# Designing a minibinder against MioC

Target, the protein MioC: MADITLISGSTLGGAEYVAEHLAEKLEEAGFTTETLHGPLLEDLPASGIWLVISSTHGAGDIPDNLSPFYEALQEQKPDLSAVRFGAIGIGSREYDTFCGAIDKLEAELKNSGAKQTGETLKINILDHDIPEDPAEEWLGSWVNLLK

Starting binder, 69 residues: GDPEDYELVVLEIELQNKDGKTLKVRVERWIPPDEVENEAEVRRIMYKALIKILKENGFHEEDVIVISQ

Folding the sequences together gives this model.
Amino acid sequence: MADITLISGSTLGGAEYVAEHLAEKLEEAGFTTETLHGPLLEDLPASGIWLVISSTHGAGDIPDNLSPFYEALQEQKPDLSAVRFGAIGIGSREYDTFCGAIDKLEAELKNSGAKQTGETLKINILDHDIPEDPAEEWLGSWVNLLK
Amino acid sequence: GDPEDYELVVLEIELQNKDGKTLKVRVERWIPPDEVENEAEVRRIMYKALIKILKENGFHEEDVIVISQ
Repeated sequence: MADITLISGSTLGGAEYVAEHLAEKLEEAGFTTETLHGPLLEDLPASGIWLVISSTHGAGDIPDNLSPFYEALQEQKPDLSAVRFGAIGIGSREYDTFCGAIDKLEAELKNSGAKQTGETLKINILDHDIPEDPAEEWLGSWVNLLK
Repeated sequence: GDPEDYELVVLEIELQNKDGKTLKVRVERWIPPDEVENEAEVRRIMYKALIKILKENGFHEEDVIVISQ
């Protein structure tokens, strides 16, 4: 069983790329990881630590490859009270609903009993040619909150 | 000279932006054999190349739908 499960989704692979970069950094720090791109809810452990990384499609929408996961959270209302999670959103401030996808995922995870560790990181792609840099900086602080 | 042991990785994708404009993209990269089996490294290479092409054409990855790939 991995220490941290990374869950990612995006339209063109941006969140997946960030997730794989962060997994490498977590392993360098001594954590075991499992990285899942666009997983179904049934593919995930019902306990432990999750790190959710999602881009936003258009005006606050969940990427297609995470939509089944998001819908399953809404429909099944699983018991995730043994799950702690961190959240990273990638989006553009050109939209009124900046990083709306991660906000929706976060809300549904909390509705299922999962506990958020730390604050949500929201990355504006207009400010960052290299989005893995702010994600890596945030990760350093976030890992310390895992105790 | 030619890379004798490298493998050619190709991504073809057609995208439509919010303005209805379409863009056909073909990314070709010669990748060393020891790297081509590393899915994360291949994803890094192809994604960065794709995003560069989108930026050069005025497309944003957050604004597109995939028409085909």

The site on MioC includes a helical face bearing E16, Y17 and E20, loops around L12, H57, G58 and Y95, and the nearby D129 and E132. The binder meets it with its second helix and the following loop. All structures and binding changes here come from a model's predictions, not from measurements.

## 1. R43M/R44K

Binder helix residue R43 packs on target E16 and E20, forming a salt bridge with E20, while R44 rests on target Y17. Does R43M/R44K improve complementarity?

Prediction: Yes, binding improves, and both changes are carried forward. M43 gives up the salt bridge but adds packing on Y17. K44 keeps Y17 and pairs with target E132. Either the nonpolar contact or the new charge pair could be responsible.

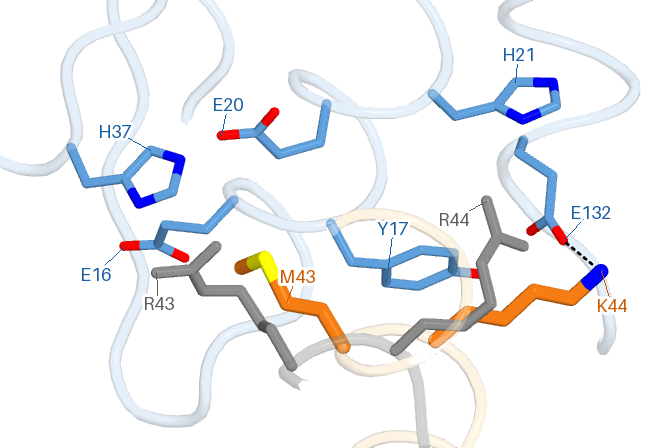
R43M/R44K near target E16, Y17, E20 and E132, with old side chains gray, new ones orange and target residues blue. In every panel, a dashed line is a polar contact in that particular model; the text goes by what most predictions agree on, which may be fewer bonds.

## 2. H60R

Binder loop residue H60 only grazes target E94 and Y95. How does H60R compare with the running best?

Prediction: It probably matches it, so H60 stays. Arginine forms a salt bridge with E94 and packs on Y95, but the cost of ordering a flexible side chain may offset the gain.

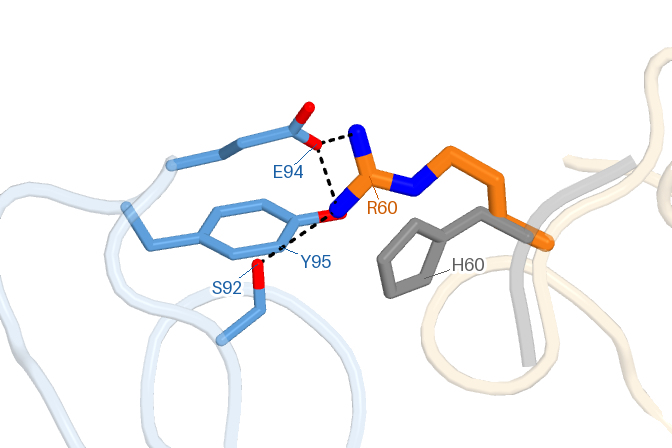
H60R with target S92, E94 and Y95.

## 3. A40S/L54F

In the binder helix, A40 packs on target E20 and L54 brushes target L12. How does the affinity of A40S/L54F compare?

Prediction: It falls short of the running best. S40 holds no lasting contact. F54 packs on L12, but binder L50 leaves that residue, and M43 loses target E16 and Y17. Either change may unsettle the helix's fit.

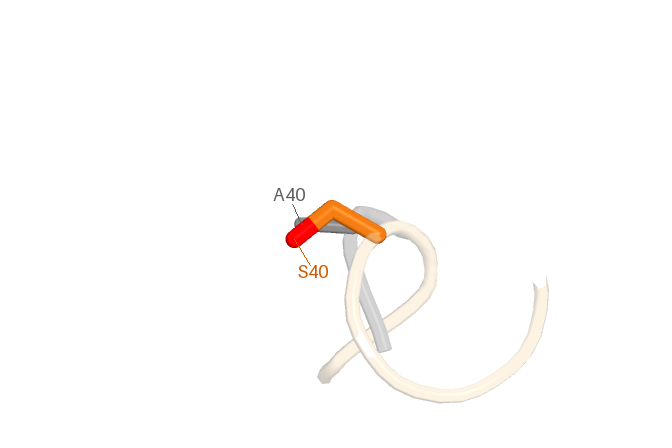
A40S with the old binder laid onto the new pose and no target residue close enough to draw.

## 4. Y47F

Binder helix residue Y47 lies against target L12, G13, G14 and Y17. Is complex formation favored or disfavored by Y47F?

Prediction: Disfavored. Phenylalanine touches the same four residues, although binder E62 loses target Y95. The hydroxyl seems to matter, but the contacts do not show why.

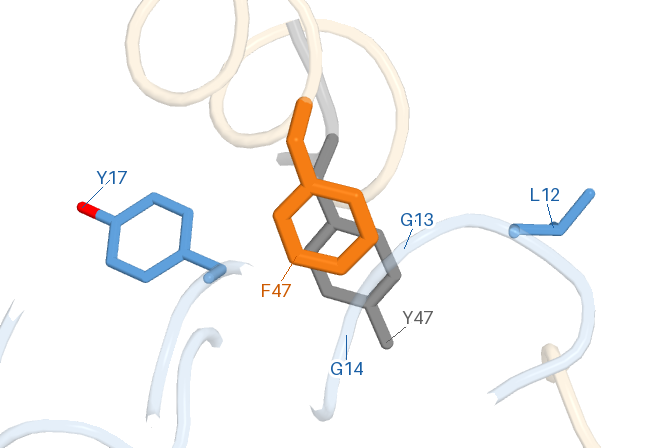
Y47F with target L12, G13, G14 and Y17.

## 5. E4S

E4, in a loop near the binder's N-terminus, has no stable target contact. Will MioC be bound less tightly after E4S?

Prediction: No, about equally tightly, and E4 stays. Serine makes no lasting contact either, as suits a position outside the interface.

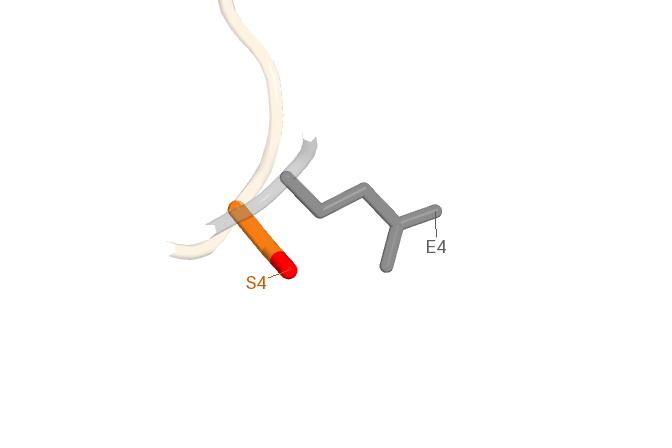
E4S, with no target residue close enough to draw.

## 6. E61Q

Binder loop residue E61 packs on target L12. Does E61Q improve complementarity?

Prediction: No, binding worsens. Q61 packs on target I125 instead, and binder Y47 loses target Y17. The two side chains are similar in size, so the charge may help position the loop.

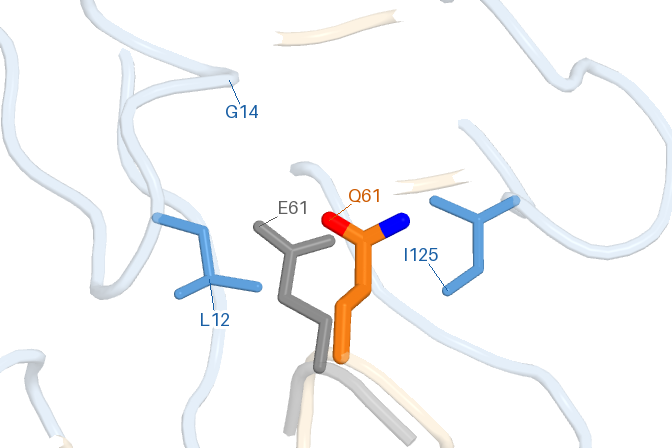
E61Q with target L12, G14 and I125.

## 7. V66S

V66, in the binder's third strand, lightly touches target T11 and L12. How does V66S compare with the running best?

Prediction: It probably underperforms it by a wide margin. S66 makes no persistent contact, and binder M43 loses target Y17. So large an effect suggests a structural role, since valine favors strands and buries better than serine.

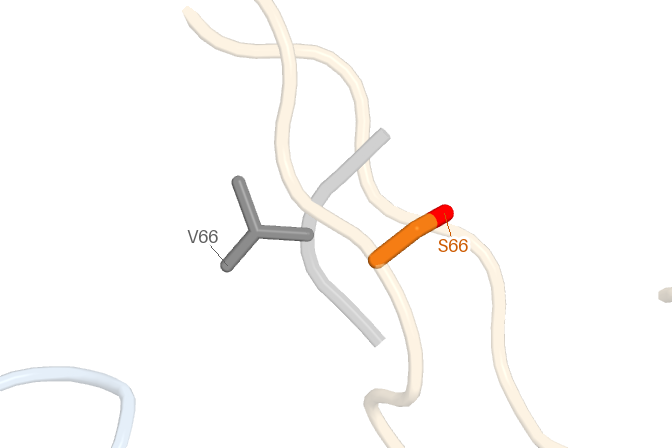
V66S with the old binder laid onto the new pose and no target residue close enough to draw.

## 8. E62Q

Binder loop residue E62 packs on target T56 and Y95 and hydrogen-bonds to the backbones of G58 and S92. How does the affinity of E62Q compare?

Prediction: It outperforms the running best and is carried forward. Q62 trades the S92 bond for a second bond to the G58 backbone and adds packing on target H57 and G58. Binder H60 also bonds to Y95. Shedding a negative charge and gaining a hydrogen-bond donor probably suits this backbone-lined spot.

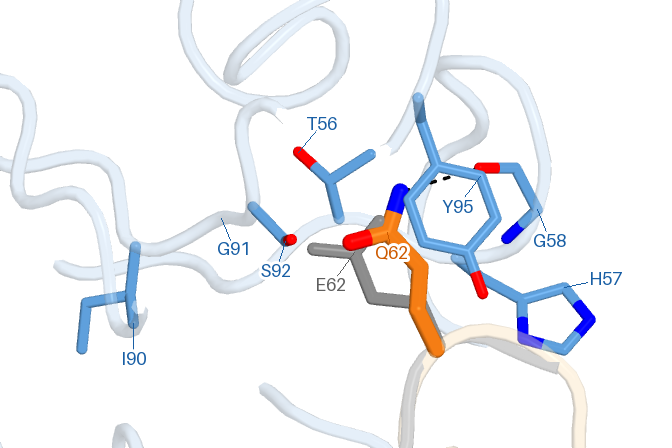
E62Q with target T56, H57, G58, S92 and Y95.

## 9. E39G/V66P

Binder helix residue E39 sits against the like-charged target E20, while binder V66 skims target T11 and L12. Is complex formation favored by E39G/V66P?

Prediction: No, it is disfavored. G39 no longer touches E20, and P66 packs on T11. Glycine can destabilize a helix and proline a strand, so either might outweigh the relief from repulsion.

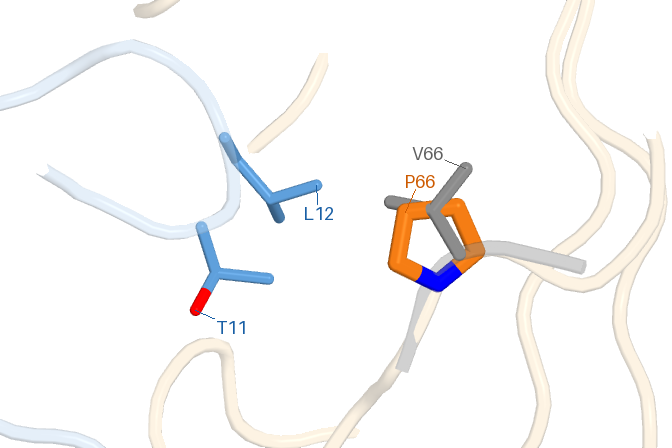
V66P with target T11 and L12.

## 10. L50A/V64R

L50 in the binder helix and V64 in its loop both pack on target L12. Will MioC be bound less tightly after L50A/V64R?

Prediction: Yes, far less tightly. A50 loses its contact, R64 only brushes target H57 and G58, and the binder shifts its pose. Stripping two nonpolar partners from L12 is the likely cause, though their shares cannot be separated.

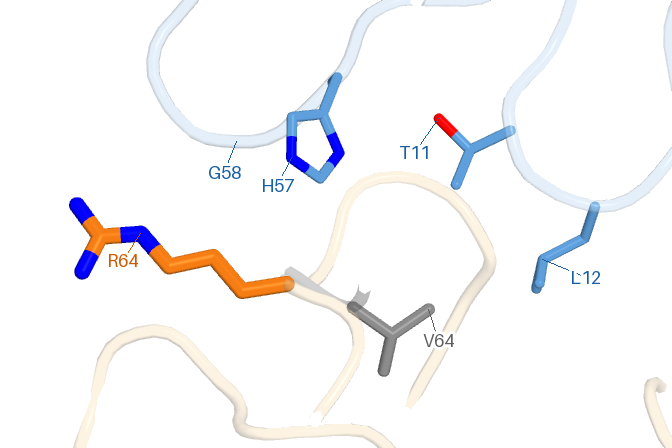
V64R with target T11, L12, H57 and G58.

## 11. E39K

Binder E39 still places its negative charge beside target E20. Does E39K improve complementarity?

Prediction: Yes, binding improves, and this mutant becomes the running best. K39 packs on E20 and forms a salt bridge with it. Turning repulsion into attraction, with a helix-friendly residue, plausibly explains the gain.

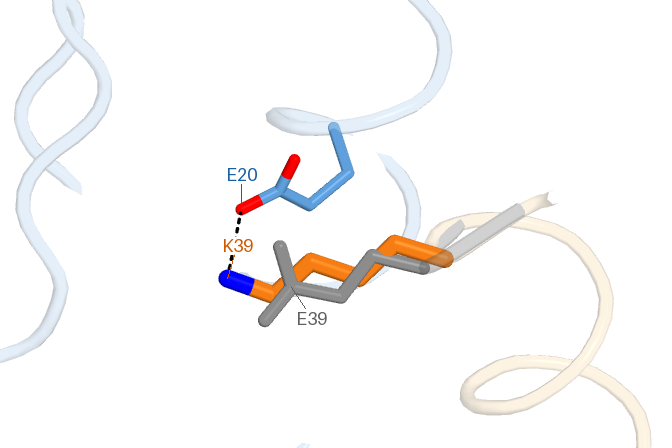
E39K with target E20.

## 12. M43K

Binder M43 packs across target E16, Y17 and E20. How does M43K compare with the running best?

Prediction: It probably underperforms it. K43 touches the same residues but forms no salt bridge, and binder K39 loses its own with E20. The two lysines may interfere with each other, whereas methionine packs without adding charge.

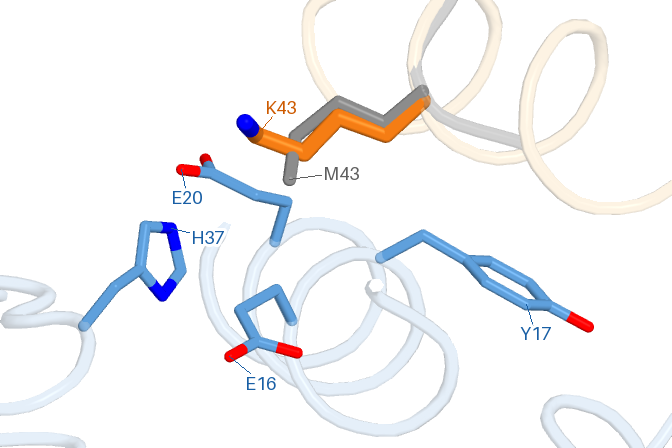
M43K with target E16, Y17 and E20.

## 13. E61K/I65T

Binder E61 now only grazes target T11 and L12, and strand residue I65 grazes target H57. How does the affinity of E61K/I65T compare?

Prediction: It falls short of the running best. T65 still just reaches H57. K61 moves to target I125 and binder Y47 loses target Y17, echoing E61Q. That points toward position 61, although I65T may contribute.

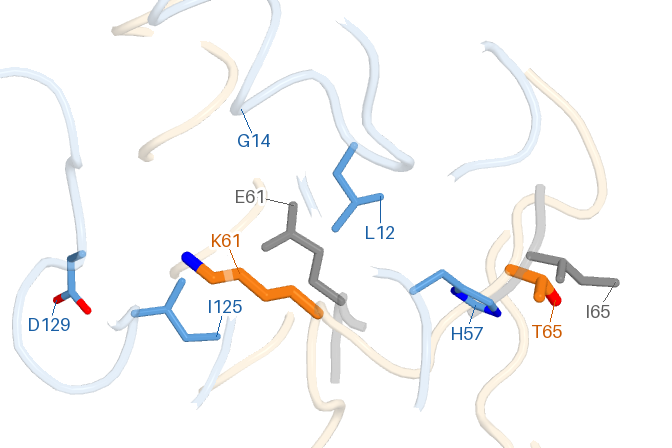
E61K/I65T with target L12, H57 and I125.

## 14. Q62R

Binder Q62 packs on target T56, H57, G58 and Y95 and bonds to the G58 backbone. Is complex formation favored or disfavored by Q62R?

Prediction: Neither; it is essentially unaffected, and Q62 stays. R62 keeps those contacts and adds hydrogen bonds to target H57 and T97. Both residues replace glutamate's charge with a donor, which may be most of what this spot needs.

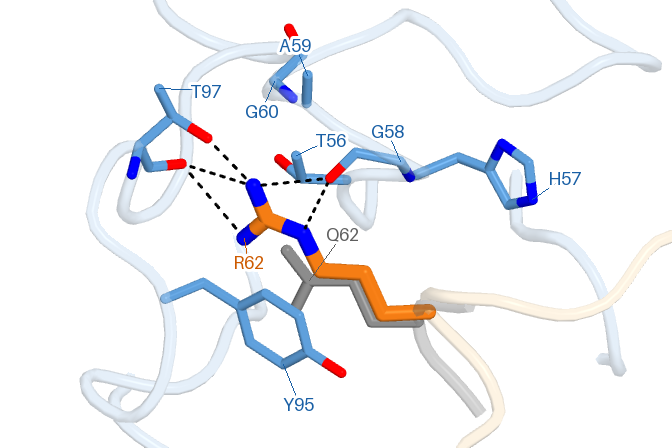
Q62R with target T56, H57, G58, Y95 and T97.

## 15. E61A

Binder E61 has only glancing contact with target T11 and L12. Will MioC be bound less tightly after E61A?

Prediction: Yes, less tightly. A61 just reaches L12. Alanine does not move to target I125, so that contact cannot explain all the losses here. Every replacement removes the carboxylate, whose role the contacts leave unclear.

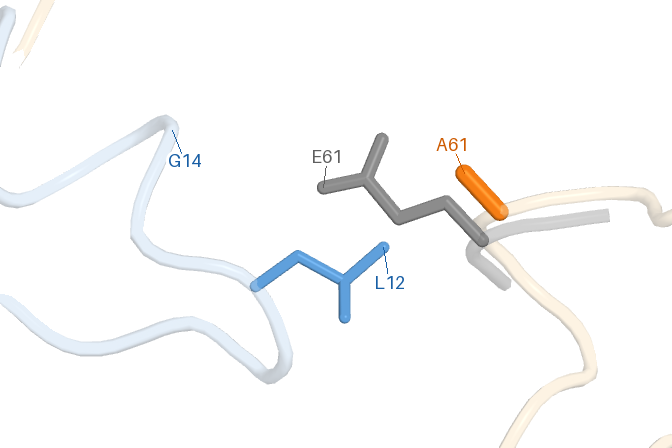
E61A with target L12 and G14.

## 16. D63W/I65L

Binder loop residue D63 packs on and hydrogen-bonds to target Y95, while binder I65 brushes target H57. Does D63W/I65L improve complementarity?

Prediction: No, binding worsens greatly. W63 keeps Y95 and adds target G58 and A59, and L65 still brushes H57, but binder K39 loses target E20. The bulky ring may displace the binder, or leucine may suit the strand less well.

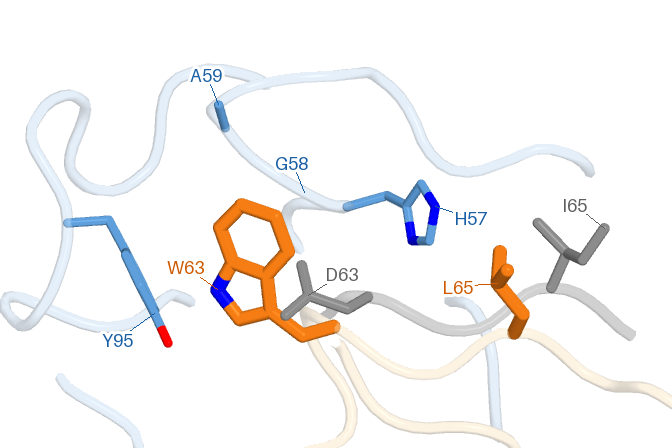
D63W/I65L with target H57, G58, A59 and Y95.

## The best design

The best design carries E39K/R43M/R44K/E62Q. It is predicted to bind far better than the starting binder, with a confidently modelled interface.

Final sequence: GDPEDYELVVLEIELQNKDGKTLKVRVERWIPPDEVENKAEVMKIMYKALIKILKENGFHEQDVIVISQ

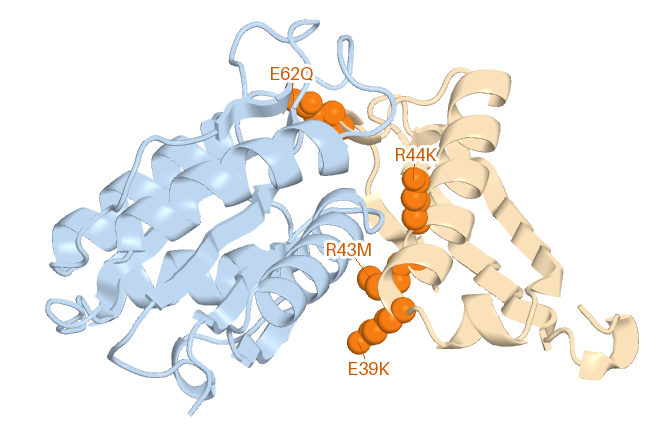
The whole final complex, with the target pale blue, the binder pale orange and side chains that differ from the start as orange spheres.

## What MioC wants from a binder

Along the binder helix, the predictions favor lysine at 39 for target E20, and methionine over lysine at 43, across target E16, Y17 and E20. They favor tyrosine over phenylalanine at 47. K44 pairing with target E132 and a small A40 also belong to the best design, though neither was tested alone.

Target L12 appears to want nonpolar cover, supplied by binder L15, Y47, L50 and V64. In the binder loop, the predictions favor glutamine or arginine at 62, against the target backbone around G58, with D63 retained beside target Y95. They also favor keeping E61 and V66, despite their light contacts.

The models argue against an acid facing target E20, lysines at both 39 and 43, uncovering target L12, and swapping the strand's branched nonpolar residues. Extra contacts alone, as with arginine at 60 or 62, bring no predicted gain.